# Changing the interface of a minibinder against a bacterial protein

The starting design is a helical, 93-residue minibinder set against a bacterial protein of the nuclear transport factor 2 family. All structures and binding outcomes here are computed predictions, not laboratory measurements.

Target: MQEQQARQDIDALLKTYFDGLYHGDPARLREVFHPQAQLFGEVRGAPYQNTVDGWLNAVASRPSPQAKGESFQMETLEVQLHNQIAYVRAHCPMLGFNYFDYLALMHNGERWLITNKLFTHVDA

Starting design: SEEARRRAAARAEAREAAEENQRRASALLARLAAAGRGSGESKELRRQLKELNERYIEQLREIARKHGLKPVEVDESEIDEFDLFQLNEKFFA

Backbone model:
Amino acid sequence: MQEQQARQDIDALLKTYFDGLYHGDPARLREVFHPQAQLFGEVRGAPYQNTVDGWLNAVASRPSPQAKGESFQMETLEVQLHNQIAYVRAHCPMLGFNYFDYLALMHNGERWLITNKLFTHVDA
Amino acid sequence: SEEARRRAAARAEAREAAEENQRRASALLARLAAAGRGSGESKELRRQLKELNERYIEQLREIARKHGLKPVEVDESEIDEFDLFQLNEKFFA
Repeated sequence: MQEQQARQDIDALLKTYFDGLYHGDPARLREVFHPQAQLFGEVRGAPYQNTVDGWLNAVASRPSPQAKGESFQMETLEVQLHNQIAYVRAHCPMLGFNYFDYLALMHNGERWLITNKLFTHVDA
Repeated sequence: SEEARRRAAARAEAREAAEENQRRASALLARLAAAGRGSGESKELRRQLKELNERYIEQLREIARKHGLKPVEVDESEIDEFDLFQLNEKFFA
């Protein structure tokens, strides 16, 4: 796989991820997550762990940033790509939290998928 | 201790409730994925998910009360931050 094409595909994945977050759209988010992905992090000082379905339940049941009238502020900070794996740092301010996401990505032979989301939020 | 026994019993009951609510949530999420984005069906399914999660938090309060445990305060913004299993830990850890 050419590295340029892989980076373009990762950028497209990240656009779908950010759009899914902004619109609170579980169908788009499910498209970019491996079904067995693990979500770990920190929310309000407490450890967080969840499956994709558990996390998507929360996403779907809360007002989205778009529904609350927020501006779109999600952005990629860094992409490190090696063969069939990548690591992405993202900044996702939304819903009153200044989130930072670390995303592990893997190509499964057909497409890129997020296999792990590790996240926290910091004071602005 | 007696409180430790009450907490263990409450945790077991809460795990059963969480598993049932997760099954219901997964079914709604599957229907939501099949619905058109922004459709009336999509909006109704999102409302049902929110209702399901709110009822689960009330179940946790009832379980705590049943076992003589002090209620834990959870506001609406905290609900958005927690999944069903993390709420169990907040209530009964």

On the binder's first helix, Leu29 and Leu32 rest against target Pro26, and Arg37 in the following loop pairs with target Asp25. From the second helix, Arg46 and Asn53 make hydrogen bonds to the target. Farther along, residues 78 to 86 meet a patch that includes target Arg44, Tyr48, Asn50, Arg62 and Tyr99.

Each candidate is made from the best design so far, and its changes are kept only if predicted binding improves. Residues belong to the binder unless marked as the target's.

1. Glu81→Gln, Asp83→Ala and Gln86→Ile replace residues that hydrogen-bond to target Tyr99, Asn50 and the Pro47 backbone, respectively. If these changes are applied, predicted binding goes down sharply. No reliable bound structure emerges. Disturbing several polar contacts at once is a plausible cause.

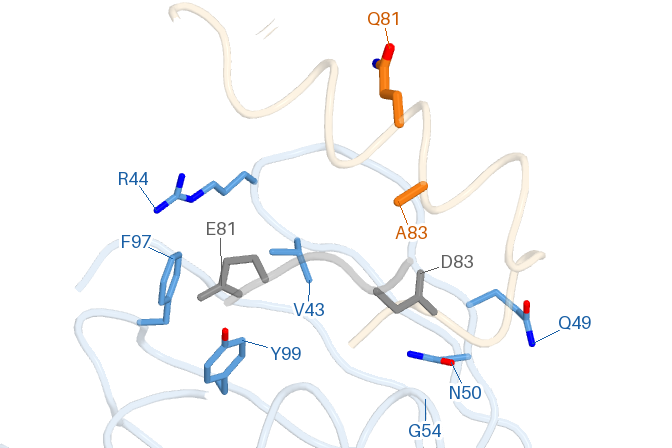
Glu81→Gln and Asp83→Ala, overlaid on the earlier pose, with old side chains gray, new ones orange and target residues, including Asn50 and Tyr99, blue. In every panel, a dashed line is a polar contact in that particular model; some don't hold up in repeat predictions, and the text doesn't count them.

2. Arg46→Leu and Glu81→Ser replace hydrogen-bond partners of the target's Gly24 backbone and Tyr99. Relative to the best design so far, the modelled interaction is neither stronger nor weaker. Leu46 lies against target Pro26 and Ser81 against target Phe97, so new packing may offset the lost bonds.

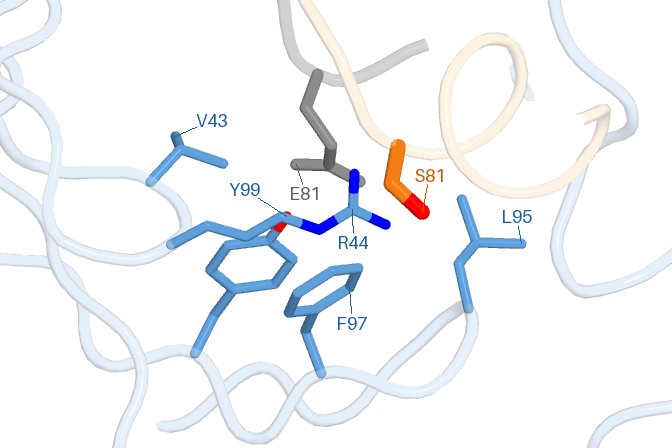
Glu81→Ser near target Phe97 and Tyr99.

3. Leu29→Phe enlarges a residue nestled among target Pro26, Asp53, Leu56 and Asn57, while Asp83→Glu lengthens the partner of target Asn50. The pair greatly weakens predicted binding. The binder cannot be placed with confidence. The aromatic ring may fit poorly in leucine's space, though neither change is tested alone.

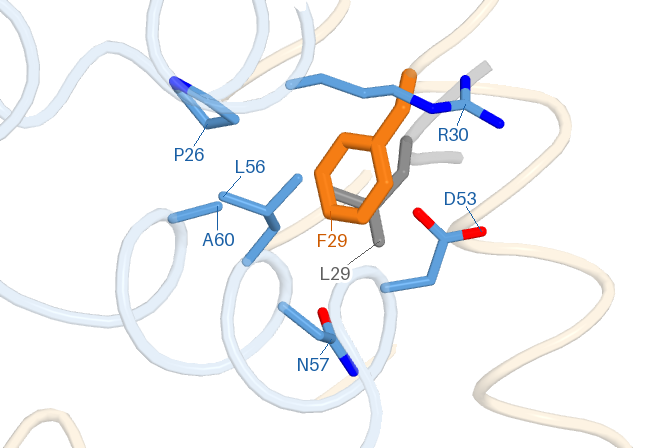
Leu29→Phe near target Pro26 and Leu56.

4. Arg46→His and Asp80→Thr alter residues touching target Gly24 and Arg62, respectively. This candidate's computed binding is on par with that of the best design so far. His46 meets target Pro26, Thr80 meets target Phe97, and Glu81 gains a hydrogen bond to target Trp55, apparently an even exchange.

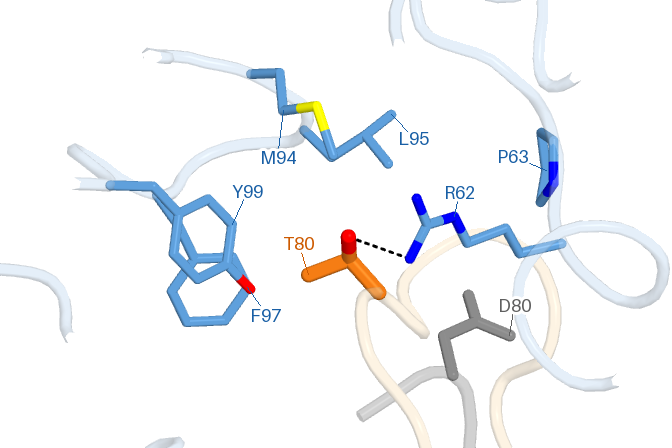
Asp80→Thr near target Arg62 and Phe97.

5. Ser42→Asp and Lys50→Arg fall in the second helix, where Ser42 has no steady partner and Lys50 grazes target Ser61. Given these changes, the candidate is expected to far surpass the best design so far, and both are kept. Arg50 settles against target Ser61, while Asp42 makes no lasting contact. Arg37 gains a salt bridge to target Asp19 and contact with target His23, and Leu49 reaches target Asn57. The benefit may come from better seating of this whole region.

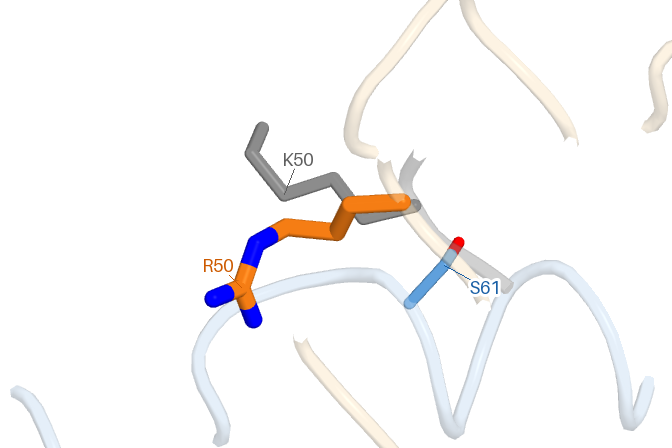
Lys50→Arg beside target Ser61.

6. Asn21→Gln and Phe82→Glu change residues that brush target Asn57 and Ala58, and Asp83→Thr replaces the hydrogen-bond partner of target Asn50. With these applied, predicted binding stays flat. Glu82 lies against target Tyr48 and forms a salt bridge with target Arg62, perhaps balancing the bond that Thr83 gives up. Gln21 remains peripheral.

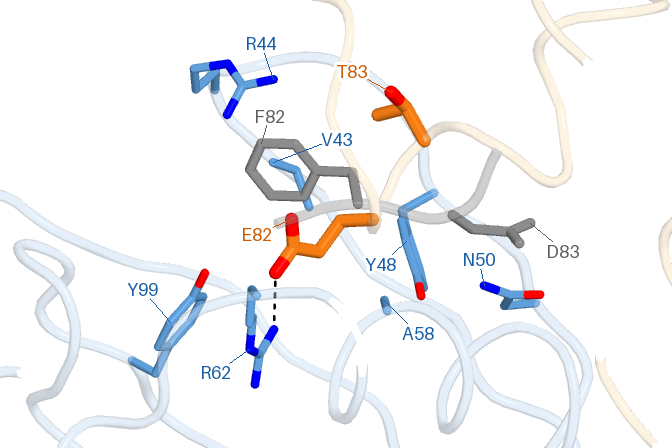
Phe82→Glu and Asp83→Thr near target Tyr48, Asn50 and Arg62.

7. Asn21→His, Leu29→Gln and Arg46→Lys affect, in order, a faint contact with target Asn57, packing against target Pro26 and Leu56, and hydrogen bonds to the target backbone at Gly24 and Ala60. They make the modelled interaction much weaker. The bound arrangement is uncertain, but a polar amide probably suits Leu29's nonpolar site badly.

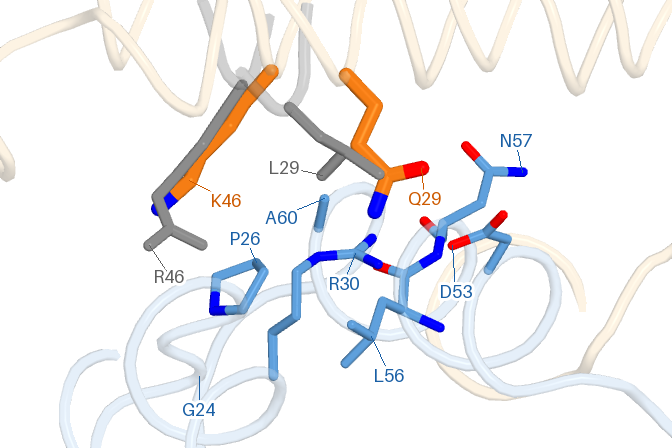
Leu29→Gln and Arg46→Lys near target Gly24, Pro26, Leu56 and Ala60.

8. Leu49→Ile and Asn53→Ser lie a helical turn apart. Leu49 covers target Asn57, Ala60 and Ser61, and Asn53 hydrogen-bonds to target Asn57 and Ser61. The changes severely weaken predicted binding, leaving no dependable structure. Isoleucine branches closer to the backbone and serine has less reach, so either could spoil the fit between helices.

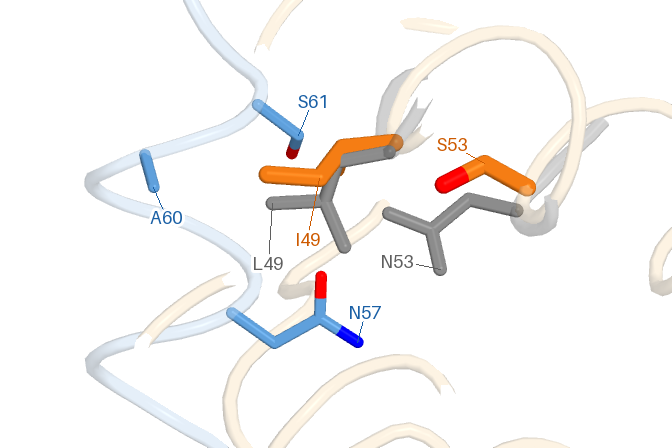
Leu49→Ile and Asn53→Ser, overlaid on the earlier pose, near target Asn57, Ala60 and Ser61.

9. Ile79→Ser, Phe82→Gly and Asp83→Glu sit where a loop enters the third helix. Ile79 has no steady partner, Phe82 grazes target Ala58, and Asp83 bonds to target Asn50. This candidate's computed binding is stronger than that of the best design so far, and all three changes are kept. Glu83 rests on target Tyr48, and Ser79 brushes target Ala58. New backbone hydrogen bonds link Ser77, Asp80, Glu81 and Gly82 to target Arg44, Arg62, Tyr48 and Asn50, respectively. Smaller side chains and glycine's flexibility may let the loop lie closer.

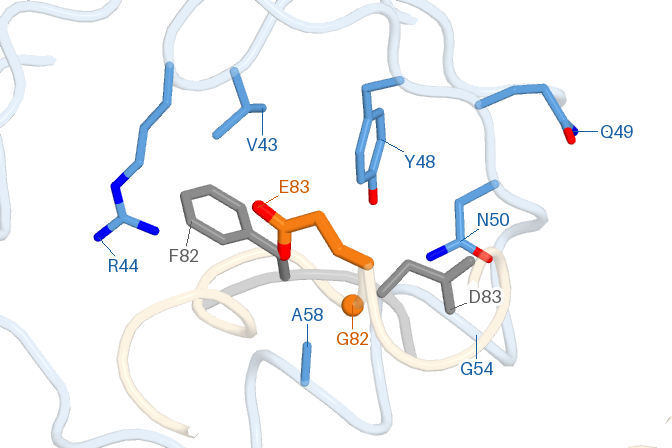
Phe82→Gly and Asp83→Glu near target Tyr48 and Asn50.

10. Arg37→Gly, Asp80→Tyr and Glu81→Arg replace charged loop residues. Arg37 pairs with target Asp19 and Asp25, Asp80 has a backbone bond to target Arg62, and Glu81 engages target Val43, Tyr48, Trp55, Arg62 and Tyr99. The candidate is expected to fall short of the best design so far. Gly37 loses contact, and Tyr80 and Arg81 only skim the surface. Lost charge pairing in both loops is a likely cause.

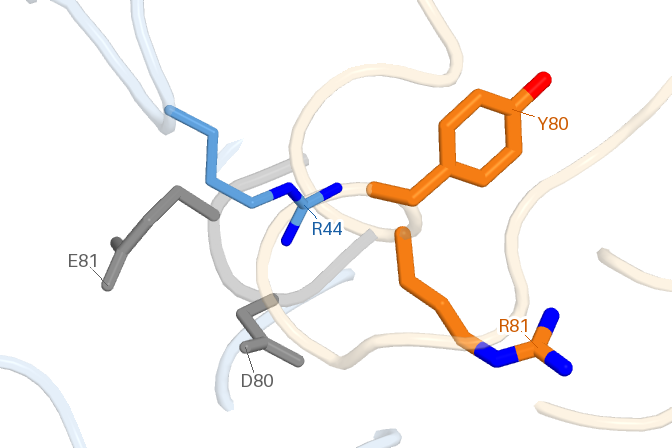
Asp80→Tyr and Glu81→Arg near target Arg44, with the old binder overlaid on the new pose.

11. Ala25→Leu, Leu32→Gln and Asp80→Glu alter a light contact with target Asn57, packing against target Pro26 and a backbone bond to target Arg62. If they are applied, predicted binding drops steeply. Without a trustworthy structure, crowding at position 25 and added polarity at 32 are only possible explanations.

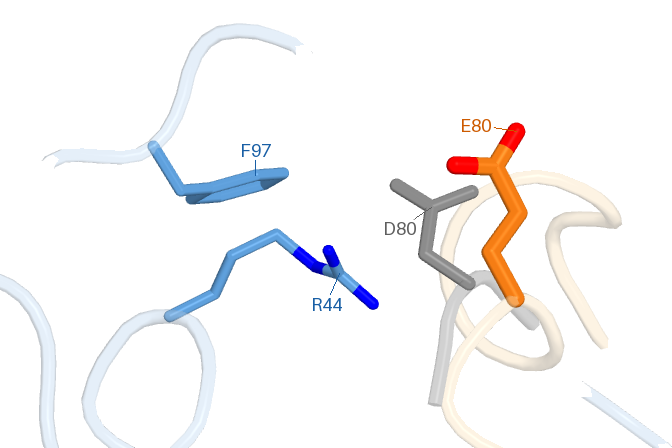
Asp80→Glu near target Arg44 and Phe97.

12. Glu78→Asp shortens a residue that grazes target Arg44, and Gln86→Ala trims one bonded to the target's Gln49 backbone. Relative to the best design so far, the modelled interaction is weaker. Asp78 gains a salt bridge to target Arg44, but the hydrogen bonds at positions 77, 82 and 86 disappear, as does Glu83's packing. The new ion pair apparently cannot repay these losses.

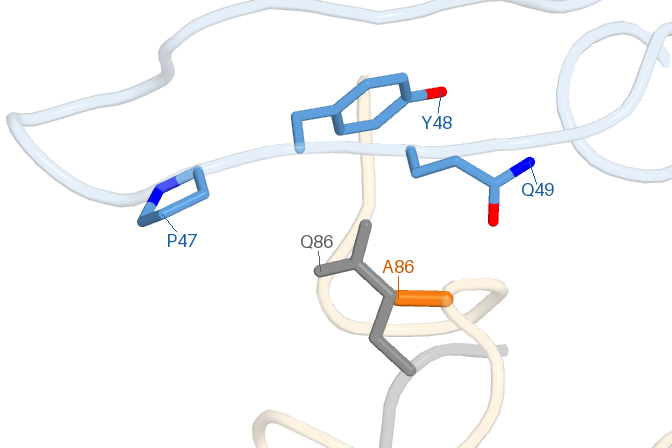
Gln86→Ala near target Pro47, Tyr48 and Gln49.

13. Ala25→Trp, Leu29→Asn and Arg46→Met change a residue skimming target Asn57, the leucine against target Pro26 and Leu56, and the arginine bonded to the target backbone. Together they greatly weaken predicted binding. No convincing placement is found. Asparagine probably packs less well than leucine, though tryptophan's bulk or the loss of arginine's hydrogen bonds may also matter.

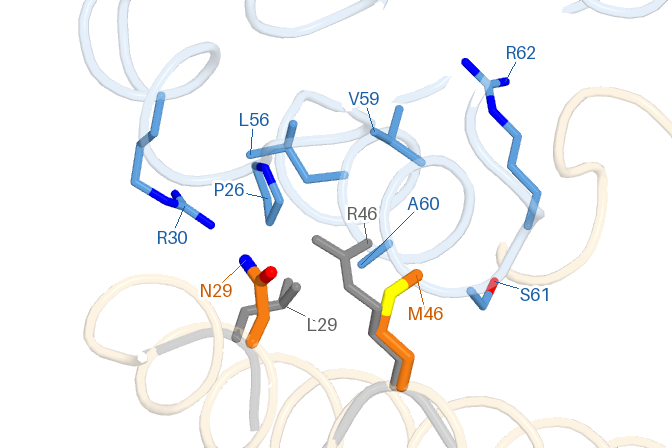
Leu29→Asn and Arg46→Met, overlaid on the earlier pose, near target Pro26, Leu56 and Ala60.

14. Arg37→Asp, Arg46→Glu and Asp80→Gln replace the partners of the target's Asp19 and Asp25, its Gly24 and Ala60 backbone, and its Arg62. Computed binding is much weaker than that of the best design so far. Asp37 sits near the like-charged target Asp25, and Glu46 loses the backbone bonds. These costs seem to outweigh Gln80's new contacts with target Leu95, Phe97 and Tyr99.

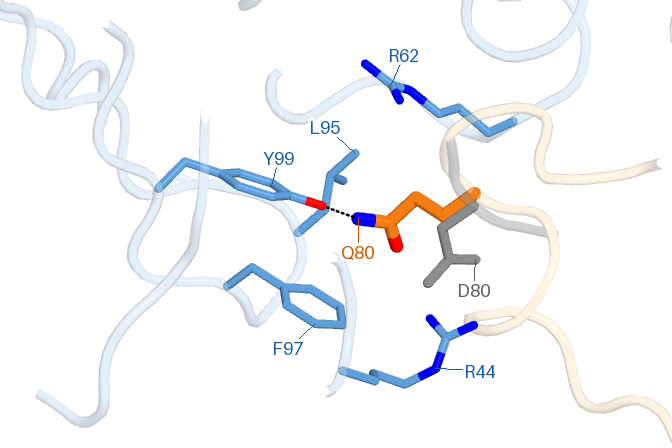
Asp80→Gln near target Arg62, Leu95, Phe97 and Tyr99.

15. Arg37→Glu reverses the charge facing target Asp19 and Asp25, and Leu49→Lys replaces the leucine against target Asn57, Ala60 and Ser61. Given these changes, the candidate is expected to fall far short of the best design so far. Its position on the target is unresolved. Repulsion between acids and partial burial of lysine's charge are both plausible reasons.

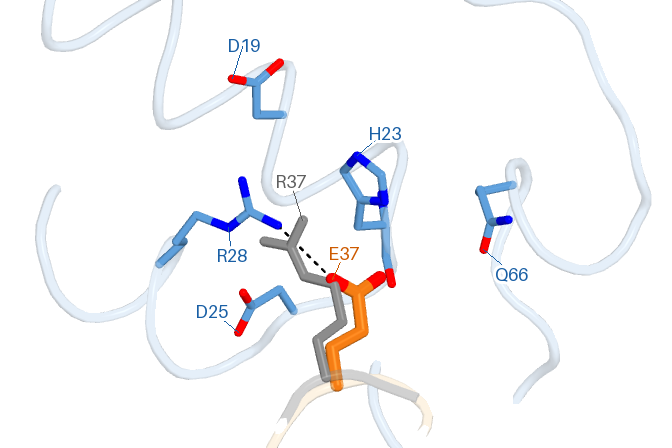
Arg37→Glu near target Asp19, His23 and Asp25.

16. Ala33→Leu enlarges a residue that just reaches target Ala27, and Leu49→Tyr enlarges the one covering target Asn57, Ala60 and Ser61. With both applied, predicted binding goes down sharply. Leu33 meets target Pro26, Ala27 and Arg30, and Tyr49 adds a hydrogen bond to target Asn57, so their own contacts do not explain the drop. The extra bulk may displace other residues, since Leu29 leaves target Pro26 and Asn53 and Ser77 lose hydrogen bonds.

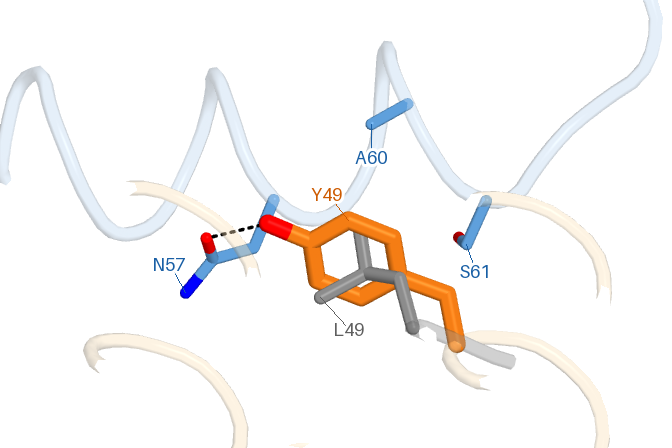
Leu49→Tyr near target Asn57, Ala60 and Ser61.

17. Leu29→Ile reshapes the side chain against target Pro26 and Leu56, and Arg46→Gln shortens the one bonded to target Gly24 and Ala60. They make the modelled interaction far weaker, with no reliable bound structure. Because position 46 tolerates replacement in candidates 2 and 4, leucine's shape is the likelier issue, although those candidates derive from an earlier design.

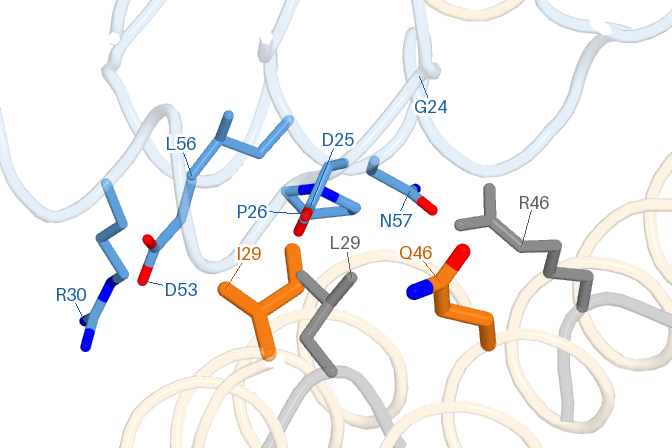
Leu29→Ile and Arg46→Gln near target Gly24, Pro26 and Leu56.

The best design overall is candidate 9, which carries Ser42→Asp, Lys50→Arg, Ile79→Ser, Phe82→Gly and Asp83→Glu. Its interface is modelled with confidence, and its predicted binding is far stronger than that of the starting design.

Final design: SEEARRRAAARAEAREAAEENQRRASALLARLAAAGRGSGEDKELRRQLRELNERYIEQLREIARKHGLKPVEVDESESDEGELFQLNEKFFA

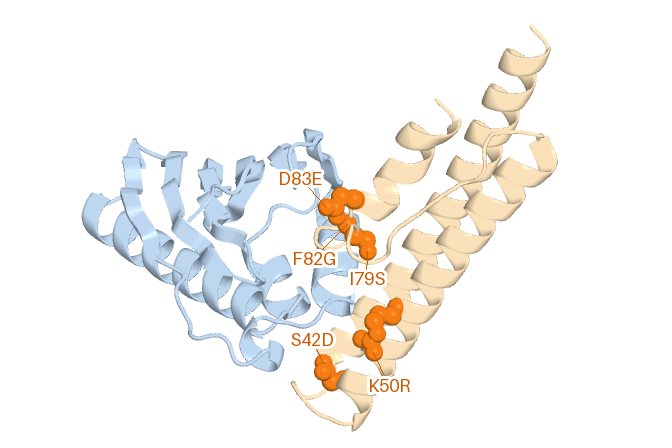
The final complex, with the target pale blue, the binder pale orange and side chains that differ from the start as orange spheres.

Against this target, the predictions favor leucines at binder positions 29 and 32 over target Pro26, and Leu49, Arg50 and Asn53 along the target helix bearing Asn57 and Ser61. They favor a positive Arg37 facing target Asp19 and Asp25. Arg46 bonds to the target backbone, although leucine or histidine appears tolerable there in the starting design. Around the later loop, they favor small residues at 79 and 82 together with Glu83, an acidic Glu81 reaching target Trp55, Arg62 and Tyr99, and a hydrogen-bonding Gln86.

Since every candidate combines changes, these individual preferences are inferences. The predictions disfavor polar, aromatic or beta-branched replacements for Leu29 and Leu49, removal or reversal of the charge at 37, and added bulk at 25 or 33, even where a larger side chain makes new contacts of its own.